The target was the DUF4176 domain-containing protein of Weissella minor, with the sequence: MELASFNEMKGTIMELEYLPLGSVVKLKGGDAELMIIGRLPIMSNEEQSEALVYDYMACLDPVGVNVEEAYYFNQDDINEVVFEGYASKQEVEFQNKLAQWLVENDGKFQKGRVD

The starting nanobody, numbered sequentially along its chain, was: QVQLVETGGGLVQAGGSLRLSCVASGGTFRLIAMGWFRQAPGKERDFVAGINWDDGSTYYQDSVKGRFTISRDNAKNTVYLQMNSLKPEDTAVYYCKAVIQDLDRPGRVLIVWGRGTLVTVSS

Here is the predicted structure of the unmutated complex.
Amino acid sequence: MELASFNEMKGTIMELEYLPLGSVVKLKGGDAELMIIGRLPIMSNEEQSEALVYDYMACLDPVGVNVEEAYYFNQDDINEVVFEGYASKQEVEFQNKLAQWLVENDGKFQKGRVD
Amino acid sequence: QVQLVETGGGLVQAGGSLRLSCVASGGTFRLIAMGWFRQAPGKERDFVAGINWDDGSTYYQDSVKGRFTISRDNAKNTVYLQMNSLKPEDTAVYYCKAVIQDLDRPGRVLIVWGRGTLVTVSS
Repeated sequence: MELASFNEMKGTIMELEYLPLGSVVKLKGGDAELMIIGRLPIMSNEEQSEALVYDYMACLDPVGVNVEEAYYFNQDDINEVVFEGYASKQEVEFQNKLAQWLVENDGKFQKGRVD
Repeated sequence: QVQLVETGGGLVQAGGSLRLSCVASGGTFRLIAMGWFRQAPGKERDFVAGINWDDGSTYYQDSVKGRFTISRDNAKNTVYLQMNSLKPEDTAVYYCKAVIQDLDRPGRVLIVWGRGTLVTVSS
């Protein structure tokens, strides 16, 4: 039965590079539950003079978006995936665009870090 | 809690100069950037000047280029705005803004505002 399930997956669903929007995670070194609201966010000053890219932008669950507070982090900063969000057919197509964006913008942004 | 405190506002004649200061203090944080915004009566808050904390690069609204200079003192977590050749249209409350990383909560980035300091430029 495992081989049958594996074969069925070959024809229908590709593995996603990024967690879907609405996923809830905890980071290494913290207890906060963070809801992912963006992938490949760019954090910059008003004039975009020094732009950092992260894998994710999140808000505090269940508080939601706050214009003066956000969480930025990378795949390697994640300690636990508490909930994996909804992945529609459009999500698969969108993550292909994210992958393309990375190729087109290679070297244009410094990778941000969580320290 | 991180707080920003502006000083140096006041009344000055057109053509004169003022120097604003803003000190970031409180909590455990790393500065990413600091800057100045201003709000004239009945208008939106507008960007004036900014400085990146990492490399010290600076940015200015076009209307203040050549007249205003932003600078910093890394050791004091202080940003300055030297305002020269002041005009009546520079009259506004000047606000300090900082973008910080909160070192007590992984990943957390905050925007912090000061209370503002009034600059009045008379004819």

All structures and outcomes were computed rather than measured, with the effect of each substitution inferred from the predicted interface.

The first step, A33S+V99T, changed a CDR1 alanine and a CDR3 valine, neither in steady contact with the target. Computed binding went up, and the variant became the working design. The new hydroxyl groups found no steady partners, although binder Tyr59 gained a hydrogen bond to target Glu46. Any benefit was probably indirect.

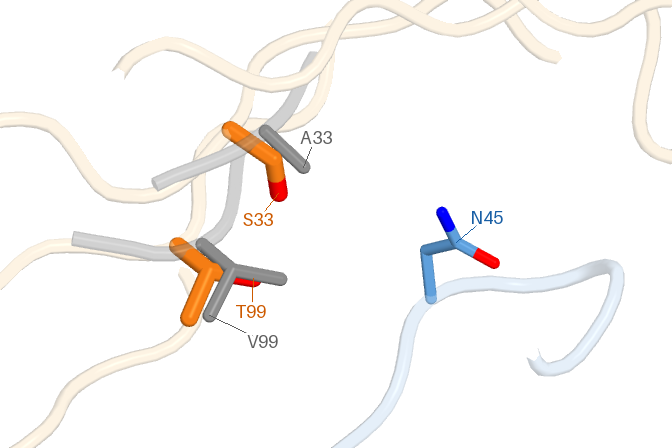
A33S+V99T near target Asn45, with old side chains gray, new ones orange and target residues blue, as in all close-ups. In every panel, a dashed line is a polar contact in that particular model; the discussion ignores those that don't recur across predictions.

The second step was N52E+Q101F+G107V+V109W. In CDR2, Asn52 had hydrogen-bonded to target Asn45 and lain against Glu50. In CDR3, Gln101 had bonded to the backbone of target Arg113, while Gly107 and Val109 paired backbone to backbone with target Tyr72 and Ala70. The calculation strongly disfavored the variant and could not place it reliably. Added bulk along the paired strand and a new acid beside target Glu50 were both plausible causes.

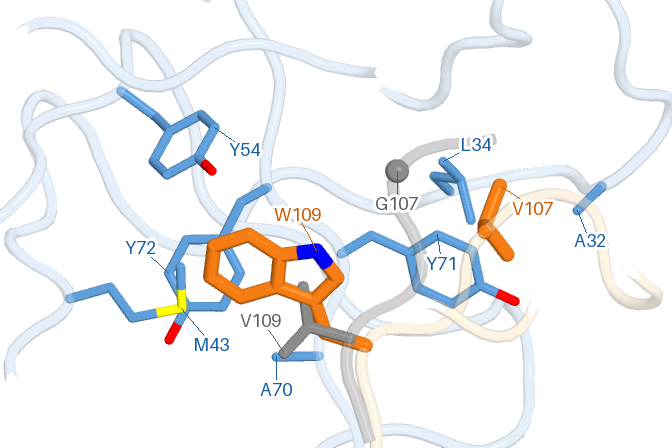
V109W and G107V laid onto the earlier pose, near target Met43, Ala70, Tyr71 and Tyr72.

D54N+G107S removed a CDR2 charge close to target Glu50 and added a side chain to the glycine paired with target Tyr72. Predicted binding was much weaker. Asn54 made no steady contact, whereas Ser107 kept the backbone bond and met target Phe73 and Val114. Elsewhere, binder Arg30 lost its salt bridge to target Asp115. Even a small side chain at 107 may have disturbed the seating of the loop.

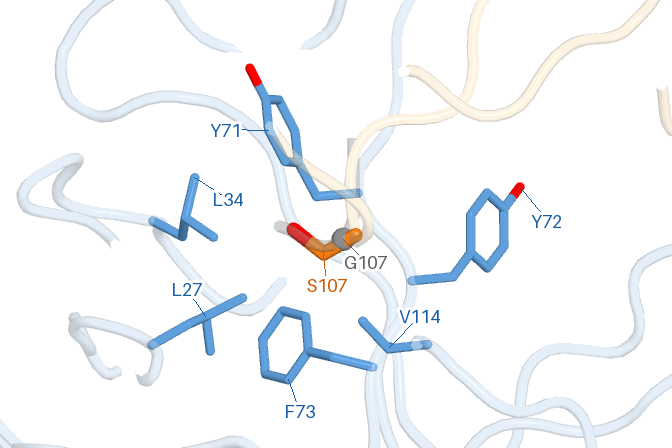
G107S among target Leu27, Tyr72, Phe73 and Val114.

D55S replaced the neighboring CDR2 aspartate, also close to target Glu50. The variant was predicted to bind more tightly and became the working design. Ser55 hydrogen-bonded to that glutamate, so the gain probably came from exchanging a repelling charge for a small, neutral donor.

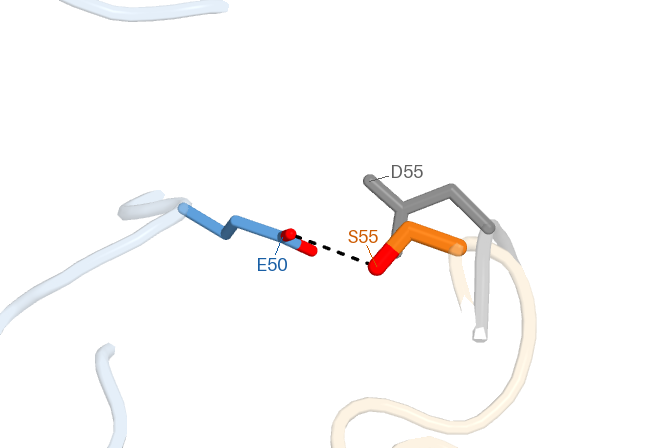
D55S beside target Glu50.

In CDR3, K97R+L103M altered a lysine salt-bridged to target Glu46 and a leucine resting against target Asp115. Computed binding went down. Arg97 preserved the bridge, but Met103 only grazed the aspartate. Looser packing or the bulkier charged group could have been responsible.

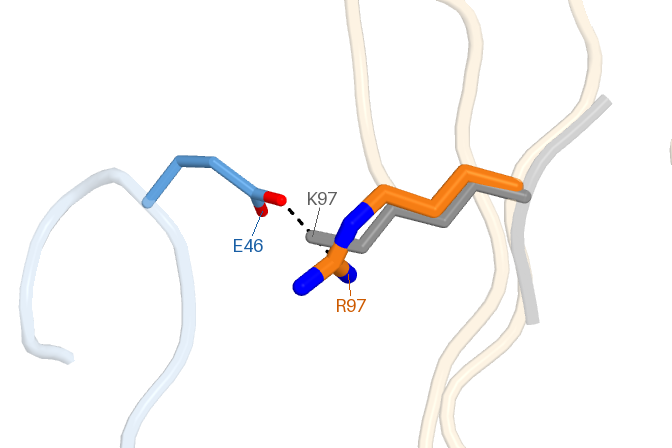
K97R beside target Glu46.

N52R+V109I changed the asparagine that contacted target Asn45 and Glu50, and enlarged the valine that lay against target Met43 and Tyr72. The pair was heavily disfavored by the calculation. Arg52 formed a salt bridge with target Glu50, and Ile109 retained the valine's contacts. Apart from the missing bond to target Asn45, the contacts offered little explanation.

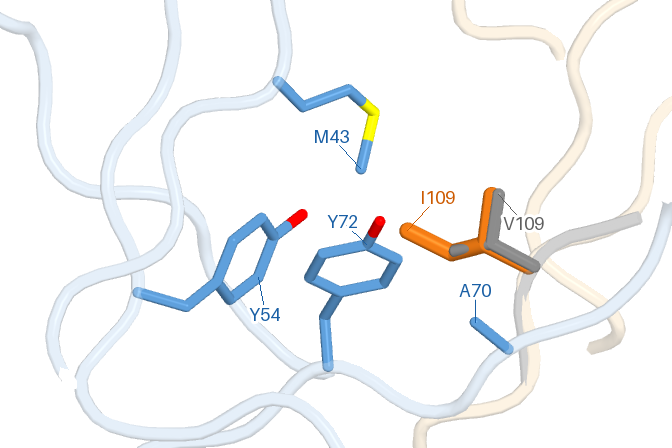
V109I among target Met43, Tyr54, Ala70 and Tyr72.

Y59V removed a CDR2 ring that covered target Asn45, Glu46 and Glu47 and hydrogen-bonded to Glu46. Computed binding was essentially unchanged, and the working design kept its tyrosine. Val59 touched target Ser49, binder Ser33 gained a hydrogen bond to target Glu47, and binder Lys97 lost its bridge to target Glu46. This target loop apparently could trade one set of contacts for another.

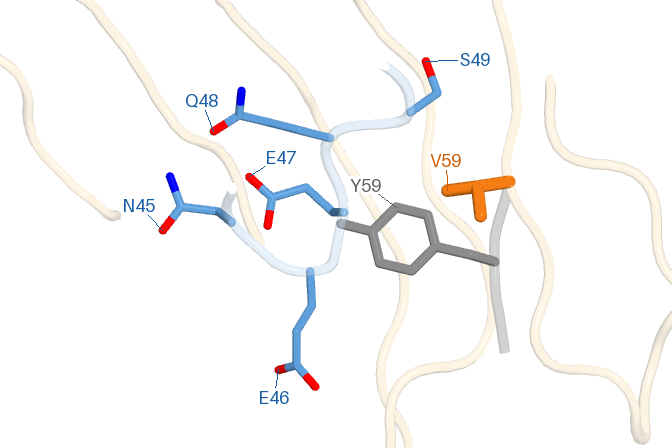
Y59V beside the target loop from Asn45 to Ser49.

Y59R+K97Y replaced the same tyrosine together with the lysine, both partners of target Glu46. The variant was predicted to bind far more weakly. The nanobody shifted, bringing Arg59 to target Glu104 and Lys108, and Tyr97 to target Val103, while framework Phe37 and Phe47 left target Glu46. Removing the positive charge at 97 may have released the acidic loop.

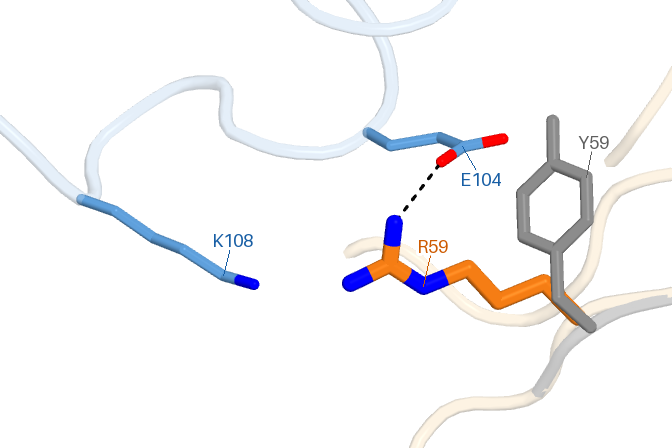
Y59R near target Glu104 and Lys108, with the old binder laid onto the new pose.

In R30Y+L103S+L110F+I111V, the original Arg30 of CDR1 had formed a salt bridge with target Asp115, which Leu103 also touched. In CDR3, Leu110 had rested on target Glu69, and Ile111 had paired with the backbone of target Glu68. Computed binding fell sharply. Tyr30 still reached target Asp115, but the other new residues had no steady contacts, suggesting that CDR3 had loosened on both sides.

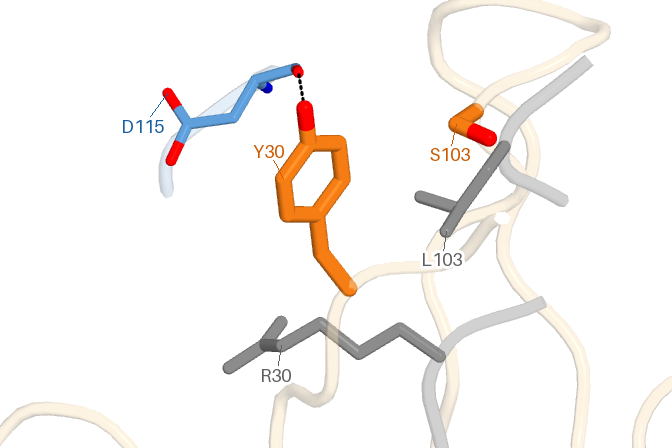
R30Y and L103S near target Asp115.

I32V+S57I+Y59H+K97R changed a CDR1 isoleucine lying against target Met43, a CDR2 serine hydrogen-bonded to target Glu50, and both the tyrosine and the lysine at target Glu46. The calculation disfavored the combination. Val32 and Arg97 kept their predecessors' contacts, and His59 bonded to target Ser49. Ile57 could only lean against target Glu50, so a lost hydroxyl was one possible cost.

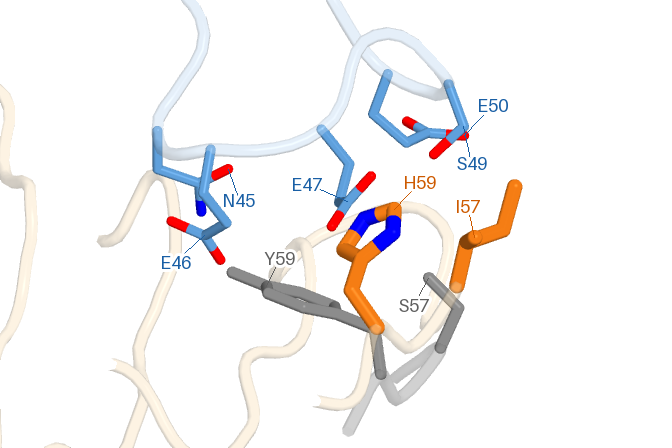
Y59H and S57I near target Glu46, Glu47, Ser49 and Glu50.

Y59D+K97N+R105G+R108M again replaced those partners of target Glu46, along with two CDR3 arginines. Arg105 had only brushed target Tyr71, whereas Arg108 lay against it and formed a salt bridge with target Glu69. Predicted binding dropped steeply, and no dependable pose emerged. Removing positive charges while adding an acid was probably a poor match for this glutamate-rich surface.

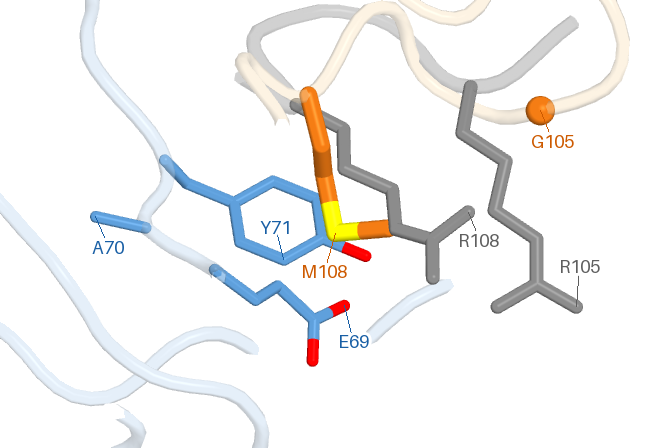
R108M and R105G laid onto the earlier pose, beside target Glu69, Ala70 and Tyr71.

Q101K+P106T+L110K+I111N was confined to CDR3. Pro106 had nestled against target Leu27, Gly29 and Gly30, while Gln101, Leu110 and Ile111 had contacted target Arg113, Glu69 and Glu68, respectively. The variant was strongly disfavored by the calculation. Its pose moved, and none of the new residues held a steady contact. Losing the rigid proline and nonpolar packing may have unseated the loop, despite the added positive charge.

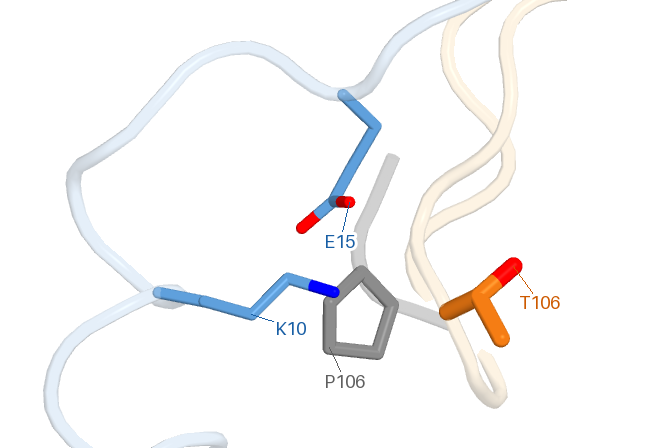
P106T with target Lys10 and Glu15, the old binder laid onto the new pose.

L103D+I111M changed the leucine against target Asp115 and the isoleucine against target Glu68. Much weaker binding was predicted. Asp103 scarcely reached the target aspartate, and Met111 kept the backbone bond but not the packing. Binder Asn52 and Tyr59 also lost hydrogen bonds. Placing one acid near another was a plausible cause.

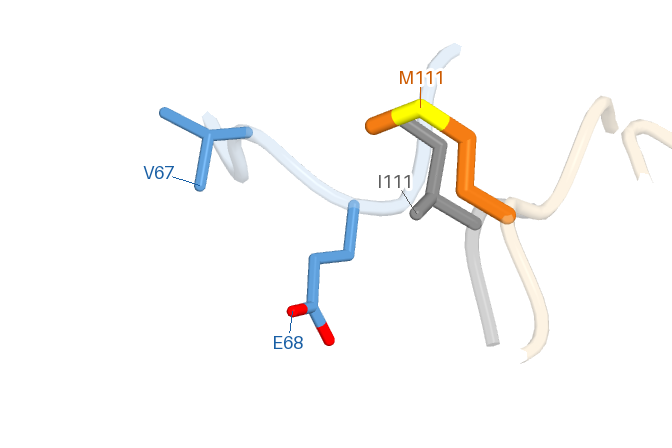
I111M beside target Val67 and Glu68.

S33A+D54N+S55D+L103G changed Ser33 and Asp54, then without steady contacts, along with Ser55, bonded to target Glu50, and Leu103, against target Asp115. Computed binding went down. Ala33 and Gly103 held no steady contact, Asn54 just reached target Glu50, and Asp55 again put a negative charge beside it. Undoing the favorable D55S probably contributed.

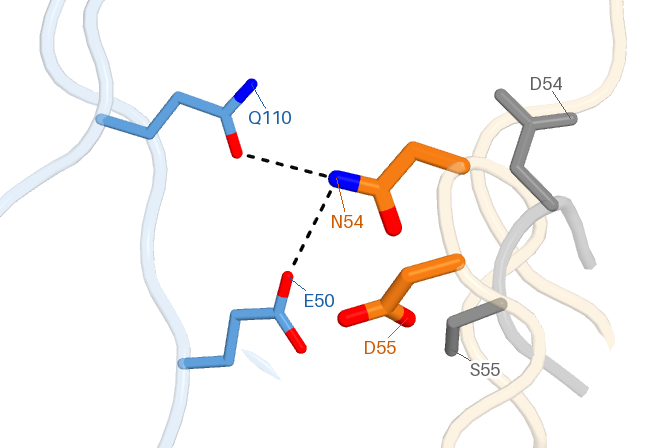
S55D and D54N with target Glu50 and Gln110.

Y59N+G107R replaced the tyrosine on the target's acidic loop and the glycine paired with target Tyr72. The calculation heavily disfavored the variant and left its position uncertain. Since valine alone had been tolerated at 59, and every variant lacking Gly107 had fared badly, crowding by the arginine was the likelier explanation.

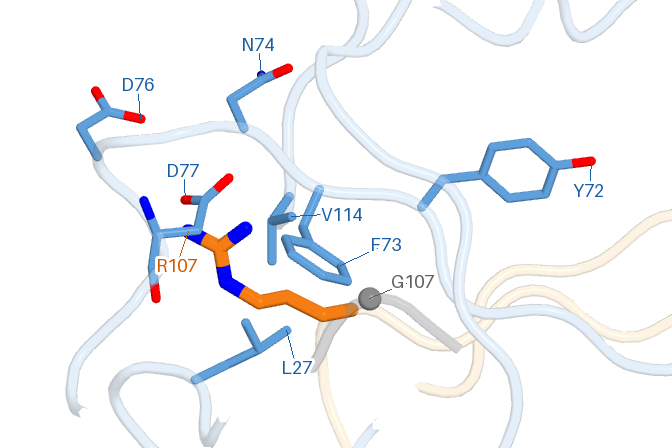
G107R laid onto the earlier pose, near target Tyr72, Phe73, Asn74 and Val114.

S57T+Y59K+L110Y+I111Y changed both CDR2 and CDR3. Ser57 had bonded to target Glu50 and Tyr59 to target Glu46, while Leu110 and Ile111 had rested on target Glu69 and Glu68. Tighter binding was predicted, and this became the working design. Thr57 hydrogen-bonded to target Ser49 and Glu50, and Lys59 to the backbone of target Glu46. Tyr110 stayed on target Glu69, whereas Tyr111 met target Asn45. Binder Ser33 now bonded to target Glu47, and Lys97 switched its bridge there from Glu46, although Ser55 lost its bond to target Glu50. The reorganized polar network may have suited the acidic loop better, but no single substitution could be credited.

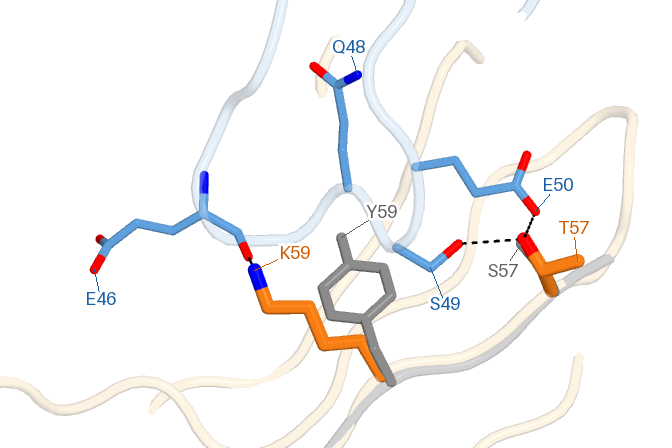
Y59K and S57T near target Glu46, Gln48, Ser49 and Glu50, with the old binder laid onto the new pose.

G50N+T58V altered two CDR2 residues at the fringe of contact, Gly50 near target Glu47 and Ser49, and Thr58 near Ser49. Computed binding went down markedly. The new residues also made only glancing contacts, but binder Ser33 lost its hold on target Glu47 and Gln48. A side chain at 50 may have taken up room that the target loop needed.

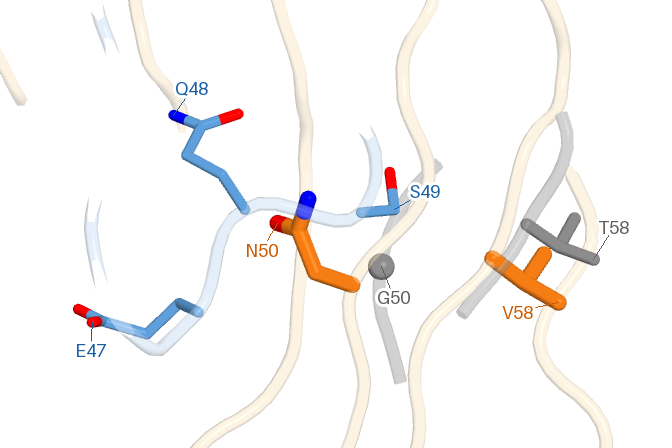
G50N and T58V beside target Glu47, Gln48 and Ser49.

Y111R replaced the CDR3 tyrosine lying against target Asn45. The calculation showed no clear preference, so the tyrosine was retained. Arg111 hydrogen-bonded to the backbone of target Val67, and binder Thr99 gained a bond to target Asn45, which may have offset the lost ring contact.

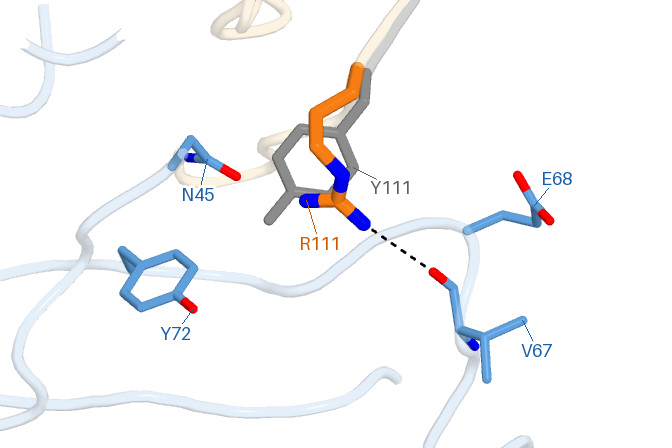
Y111R among target Asn45, Val67, Glu68 and Tyr72.

The best design overall carried A33S+D55S+S57T+Y59K+V99T+L110Y+I111Y and was predicted to bind much more tightly than the starting nanobody, with a confidently modelled interface. Its sequence was: QVQLVETGGGLVQAGGSLRLSCVASGGTFRLISMGWFRQAPGKERDFVAGINWDSGTTKYQDSVKGRFTISRDNAKNTVYLQMNSLKPEDTAVYYCKATIQDLDRPGRVYYVWGRGTLVTVSS

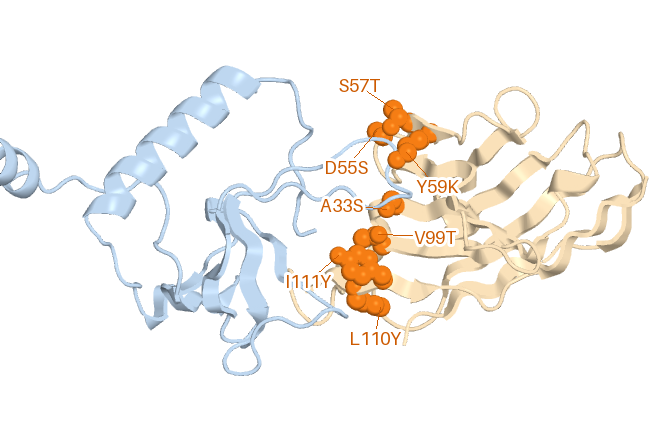
The final complex, with the target pale blue, the binder pale orange and side chains that differ from the start as orange spheres.

Taken together, the predictions favored keeping the CDR3 segment that paired with the target strand at Ala70 to Tyr72. This meant a compact proline at 106 against target Leu27, glycine at 107, arginine at 108 for target Glu69, and valine at 109 against target Met43 and Tyr72. Leucine at 103 also appeared worth keeping. Every variant changing these positions was disfavored, although each carried other substitutions. Position 111 accepted tyrosine and arginine about equally.

Around the target's acidic loop, from Asn45 to Glu50, the predictions favored small hydrogen-bonding side chains and selected positive charges. The best design used Ser33, Thr99 and Lys97 at target Glu47, and Asn52 and Thr57 at target Ser49 and Glu50, with framework Phe37 and Phe47 lying against the loop. Lysine suited position 59 in that setting, and serine was preferred to aspartate at 55. The predictions argued against acids facing target Glu50 or Asp115, side chains at 107 and probably 50, and positive charge added without regard to fit, since new salt bridges appeared even in strongly disfavored designs.